Researcher: The target is an alkylhydroperoxidase AhpD family core domain protein from Desulfitobacteriaceae: MPNVELLSEDSVSPEVQEIFAQLKEKHGEIPAPFRAMAHHPKYLKLVLNKMETVMGSDVLDLPTKLAIAFAVSTLNKCDFCISMYAKQLHGVGFTEQQLIEILAVIDFVTAMNHFNNGMLVKPE

The starting binder is an antibody Fv: VH: EVQLVESGGGLVQPGGSLRLSCAASGFTLSKNYMHWVRQAPGKGLEWVASIISSQGMTSYADSVKGRFTISADTSKNTAYLQMNSLRAEDTAVYYCARMKFFVDGFGIFRPTLAYWGQGTLVTVSS VL: DIQMTQSPSSLSASVGDRVTITCRASQSIEDYLAWYQQKPGKAPKLLIYSASRLQSGVPSRFSGSRSGTDFTLTISSLQPEDFATYYCQQNLNALKVTFGQGTKVEIK

Where does it sit?

Modeller: All structures and binding changes here come from computer predictions, with nothing measured at the bench. Numbering is sequential along each chain; H: and L: mark the heavy and light chains, and unprefixed residues are the target's.

CDR-H1 and CDR-H2 meet the stretch from D58 to T64. CDR-H3 lies against helical residues including M55, L62, L66 and M84. The light chain reaches K26, K87 and G91.

Researcher: Would H:S54->K with H:Q55->N help or hurt the interaction?

Modeller: Hurt, badly, in the prediction. Both original CDR-H2 residues hydrogen-bond to D61, and H:Q55 also bonds to T64 and packs against P63. The variant cannot be placed reliably, so its contacts are unknown. A long lysine and a shortened amide may both miss that polar geometry.

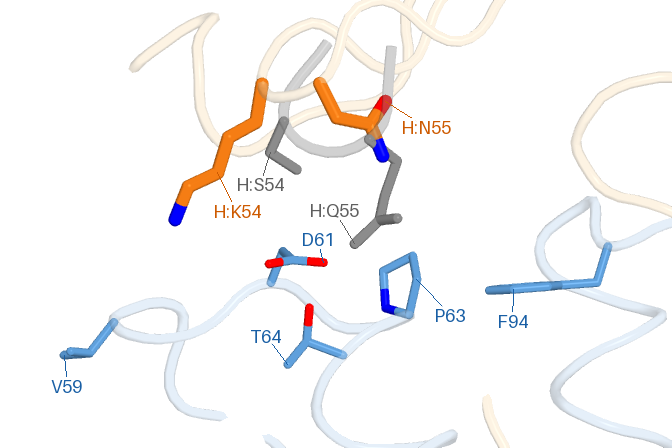
H:S54->K and H:Q55->N near D61, P63 and T64, with old side chains gray, new ones orange and target residues blue. Throughout, dashed lines are the polar contacts of just the one model drawn; the text goes by what most predictions agree on, which may be fewer bonds.

Researcher: Is H:Q55->S with L:N93->Q harmful or helpful?

Modeller: Very harmful, as modelled, again without a trustworthy structure. L:N93 in CDR-L3 only grazes H90 through G93. Serine probably cannot span D61 and T64 as glutamine does, though either mutation could be responsible.

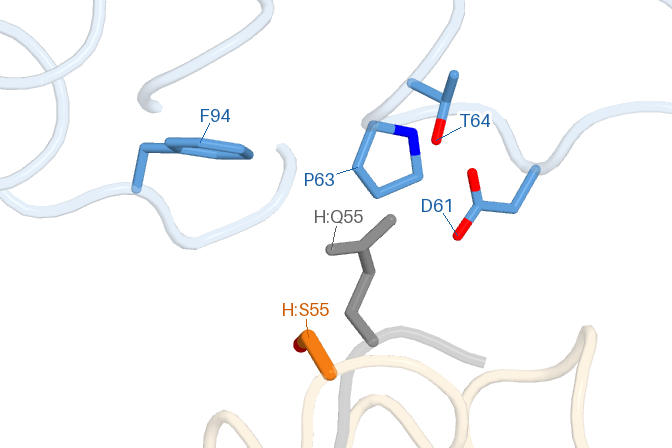
H:Q55->S beside D61, P63 and T64.

Researcher: Does H:S53->P push affinity up or down?

Modeller: Neither, the prediction suggests. Neither residue holds a steady target contact from this CDR-H2 position. Nearby, H:I52 leaves P63 while H:M57 gains F94. The baseline stays.

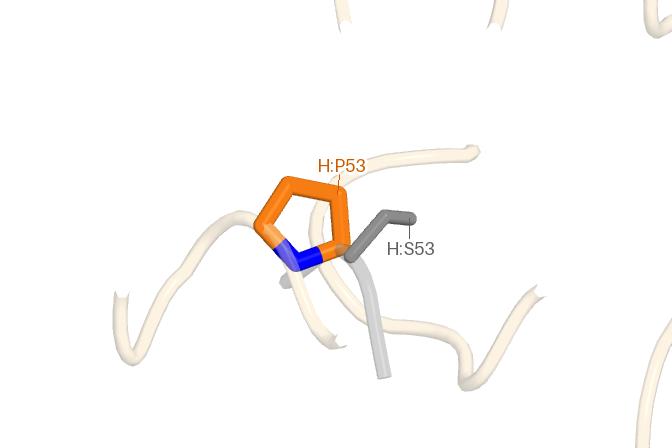
H:S53->P, with no target residue close enough to draw.

Researcher: Would H:R110->W with H:T112->A help or hurt?

Modeller: They are predicted to help, and this variant becomes the baseline. Neither CDR-H3 position steadily touches the target before or after, and packing against P63 by H:I52 and G28 by L:R53 disappears. The contacts don't explain the gain; an effect on loop shape is only a guess.

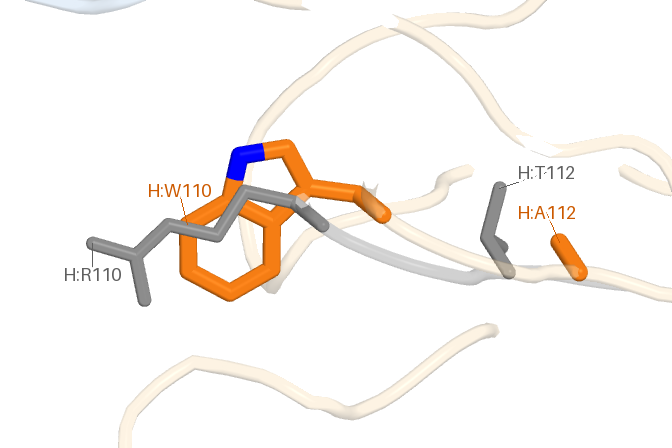
H:R110->W and H:T112->A, with no target residue within drawing range.

Researcher: Is H:N32->R with H:M57->K harmful or helpful?

Modeller: The computed effect is very harmful. In CDR-H1, arginine replaces a hydrogen bond to D58 with a salt bridge and bonds to the G56 backbone. In CDR-H2, lysine bonds to Q98 and the G93 backbone, which methionine merely brushes. But H:Q55 loses T64, H:K31 loses packing on V59, and H:I108 loses Q88. The new polar contacts may come at the expense of the surrounding fit.

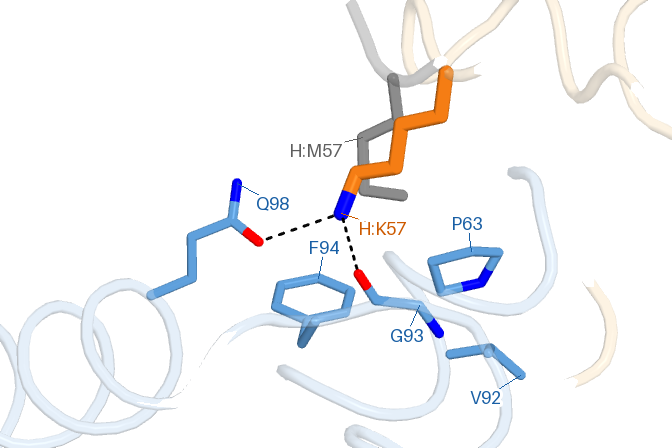
H:M57->K near G93, F94 and Q98.

Researcher: What is your view of H:Y33->W with L:R53->T: affinity up or down?

Modeller: Predicted affinity goes down. Tryptophan keeps tyrosine's packing on P63 and V92 and its bond to the V92 backbone, while threonine in CDR-L2 gives up K26. H:K31 also loses V59, and H:S54 its bond to D61. The larger ring may displace its neighbours, but the two mutations aren't separated.

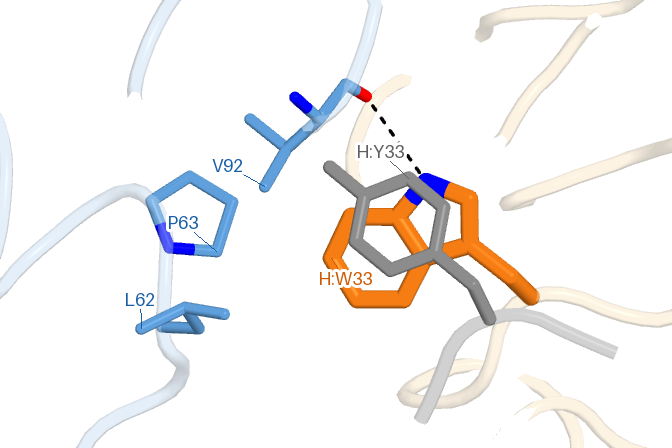
H:Y33->W against L62, P63 and V92.

Researcher: Would H:Q55->G alone help or hurt?

Modeller: Hurt, according to the model. Glycine scarcely reaches D61, so the bonds to D61 and T64 and the packing on P63 vanish. This isolates the position and suggests that glutamine's reach and amide matter.

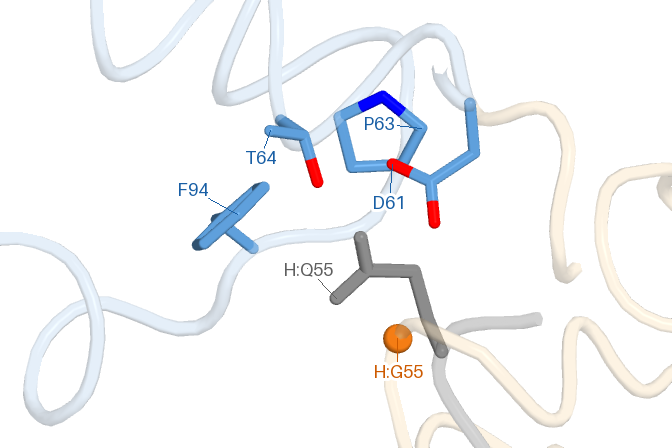
H:Q55->G near D61, P63 and T64.

Researcher: Is L:A94->Y harmful or helpful?

Modeller: It is predicted to be very harmful. This CDR-L3 residue keeps its backbone-to-backbone bond with G91, and the ring adds packing on L62, G91 and V92. However, L:L95 comes off G93. Perhaps the bulk distorts a loop that needs to lie close.

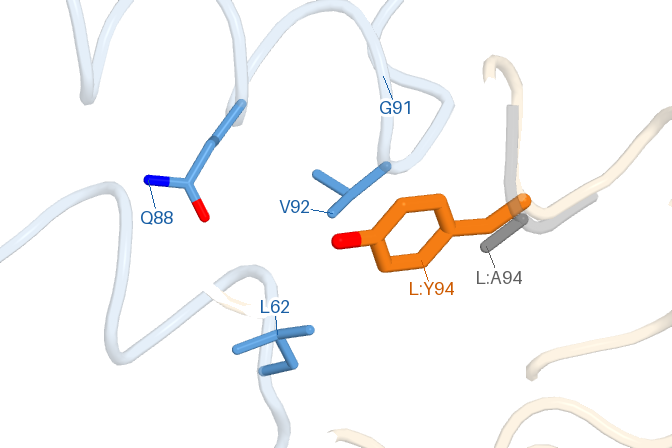
L:A94->Y among L62, G91 and V92.

Researcher: Does L:L95->Y move affinity up or down?

Modeller: Far down, in the prediction. Leucine rests against G93, whereas the tyrosine variant has no dependable placement. Glycine exposes the target's backbone, and a larger, rigid ring may fit poorly against it.

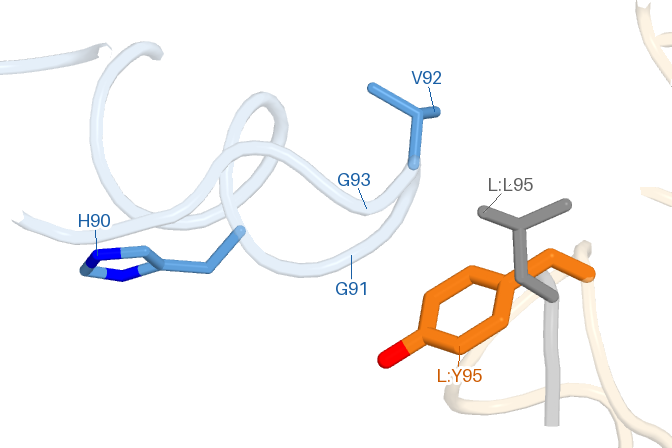
L:L95->Y near H90, G91, V92 and G93.

Researcher: Would H:K31->R with L:R53->P help or hurt?

Modeller: Help, as computed, and both enter the baseline. Lysine bonds to the V59 backbone and packs there. Arginine bonds to the backbones of both D58 and V59 and packs along V59, L60 and D61, plausibly because its flat guanidinium offers several hydrogen-bond donors. Proline keeps the K26 contact while removing a positive charge beside it, and H:W110 now packs on K26 too. Either mutation could supply the gain.

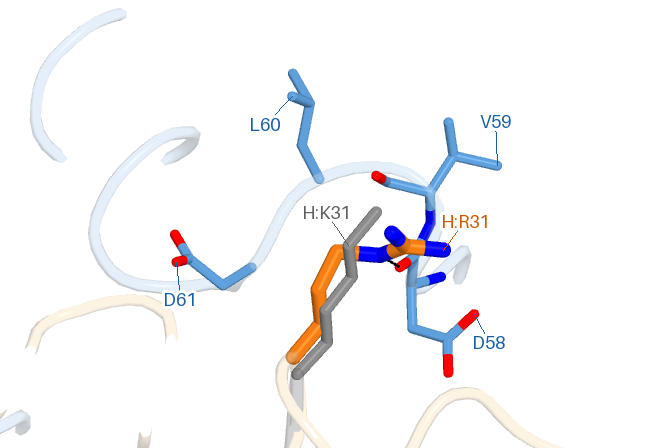
H:K31->R along D58, V59, L60 and D61.

Researcher: Is H:T28->M harmful or helpful?

Modeller: Roughly neutral in the model. Both residues only skim D58 from CDR-H1, so the longer side chain finds nothing to grip. H:R31 loses its L60 packing, and the baseline stands.

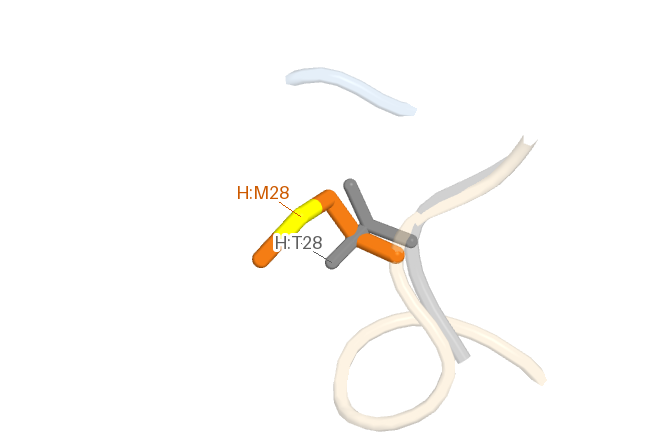
H:T28->M, with no target residue near enough to show.

Researcher: Do H:S54->W and L:A94->M push affinity up or down?

Modeller: Sharply down, by prediction, with no credible bound arrangement. The original residues bond to D61 and the G91 backbone, respectively. Both are small, and crowding would fit the earlier enlargements at these positions, though H:S54 is never changed alone.

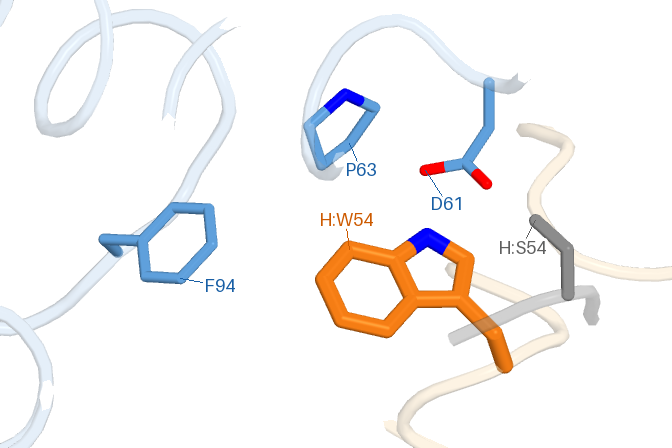
H:S54->W near D61, P63 and F94.

Researcher: Would H:I108->L help or hurt?

Modeller: The model says hurt. Isoleucine in CDR-H3 packs on M84; leucine adds Y85 and Q88. Meanwhile, the H:G107 backbone switches its hydrogen bond from Q88 to Y85. Moving the side-chain branch may shift the loop into a less favorable position despite the extra contacts.

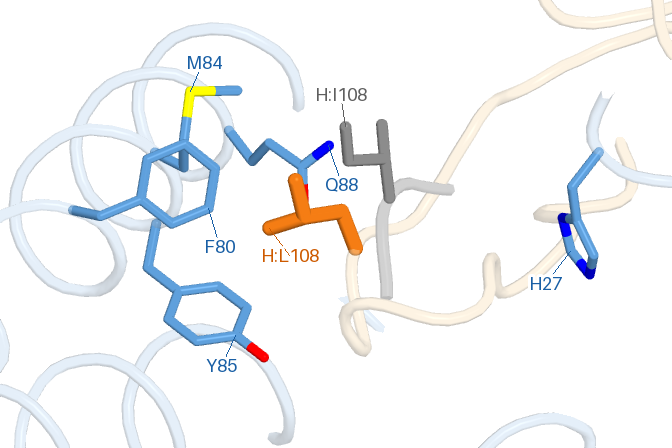
H:I108->L beside M84, Y85 and Q88.

Researcher: Is H:I52->T with L:E30->D harmful or helpful?

Modeller: Harmful, as predicted. H:I52 has only a glancing contact with D61, which threonine loses. L:E30 in CDR-L1 packs against K87 and forms a salt bridge; aspartate does neither. It keeps the charge but seems too short, a likely contributor to the drop.

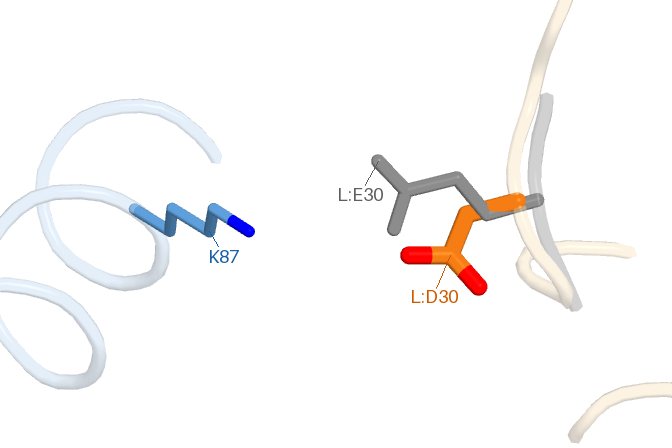
L:E30->D near K87.

Researcher: Does H:V103->L take affinity up or down?

Modeller: Up, in the prediction, making this the new baseline. Valine has no steady contact from this CDR-H3 position, while leucine packs on M51. One extra carbon apparently bridges the gap to a hydrophobic partner, with no other contacts changing.

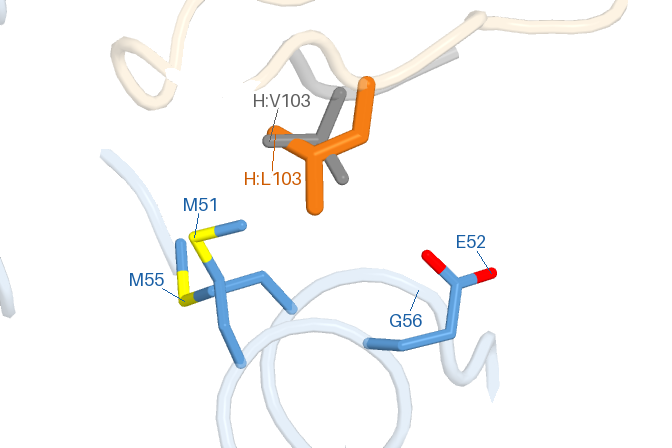
H:V103->L near M51, E52 and M55.

Researcher: Would H:G105->Y with L:P53->R help or hurt?

Modeller: Neither, really, as modelled. Glycine in CDR-H3 barely meets the target, while tyrosine packs on I19, L23 and L48. Arginine trades K26 packing for a salt bridge with E25, and L:S50 loses its K26 packing too. Gains and losses may cancel, so the baseline holds.

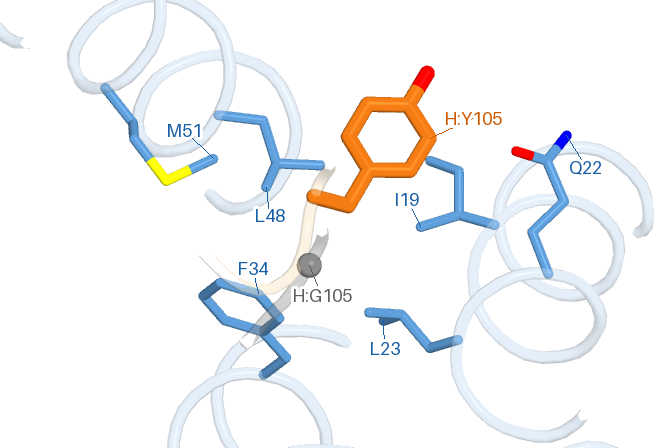
H:G105->Y among I19, L23 and L48.

Researcher: Is H:N32->H harmful or helpful?

Modeller: Neither; the computed result is about level. Histidine preserves the hydrogen bond to D58 and adds some packing there, suggesting that either polar side chain can serve. Asparagine stays.

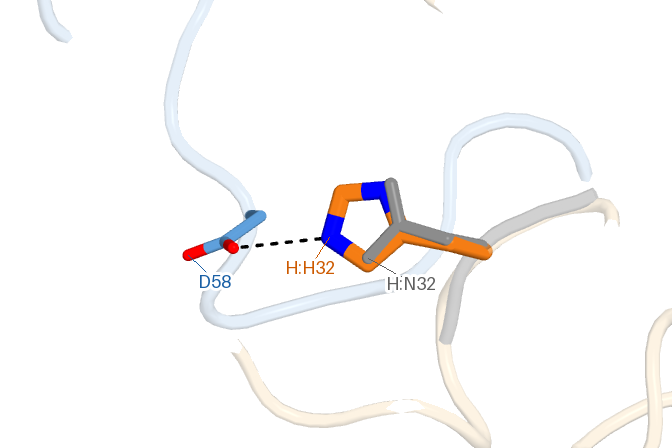
H:N32->H beside D58.

Researcher: Which design comes out best overall?

Modeller: The one carrying H:K31->R, H:V103->L, H:R110->W, H:T112->A and L:R53->P. It is predicted to bind far better than the start, with a confidently modelled interface.

Its sequence is: VH: EVQLVESGGGLVQPGGSLRLSCAASGFTLSRNYMHWVRQAPGKGLEWVASIISSQGMTSYADSVKGRFTISADTSKNTAYLQMNSLRAEDTAVYYCARMKFFLDGFGIFWPALAYWGQGTLVTVSS VL: DIQMTQSPSSLSASVGDRVTITCRASQSIEDYLAWYQQKPGKAPKLLIYSASPLQSGVPSRFSGSRSGTDFTLTISSLQPEDFATYYCQQNLNALKVTFGQGTKVEIK

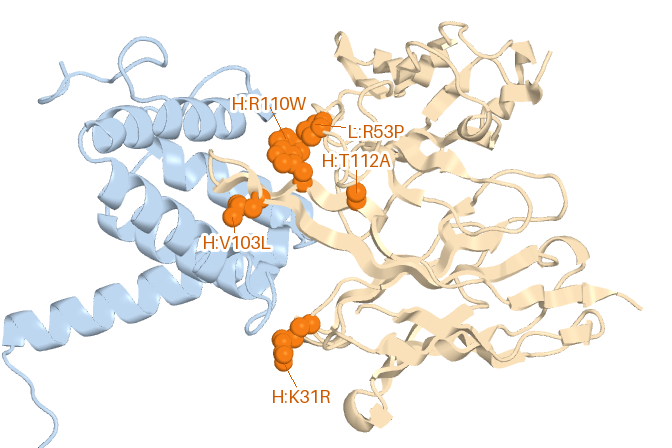
The whole final complex, with the target pale blue, the binder pale orange and side chains differing from the start as orange spheres.

Researcher: What does this target want from a binder?

Modeller: The predictions favor well-fitted hydrogen bonding along D58 to T64: arginine at H:31, asparagine or histidine at H:32, serine at H:54 and glutamine at H:55, with H:Y33 covering P63 and V92.

They favor hydrophobic CDR-H3 side chains: H:L103 on M51, H:I108 on M84, H:F101 on L62, and H:F109 across M55, L62 and L66, with backbone bonds holding Q88. In the best model, acidic residues meet the lysines, L:E30 reaching K87 and L:D31 pairing with K26, which H:W110 and L:P53 also pack against.

They disfavor shortening H:Q55, swapping H:I108 for leucine, and placing aromatic rings at L:A94 or L:L95. Less certainly, since these come from paired mutations, they argue against enlarging H:S54 or shortening L:E30. Added bulk looks useful where it fills a gap and leaves neighbouring contacts intact.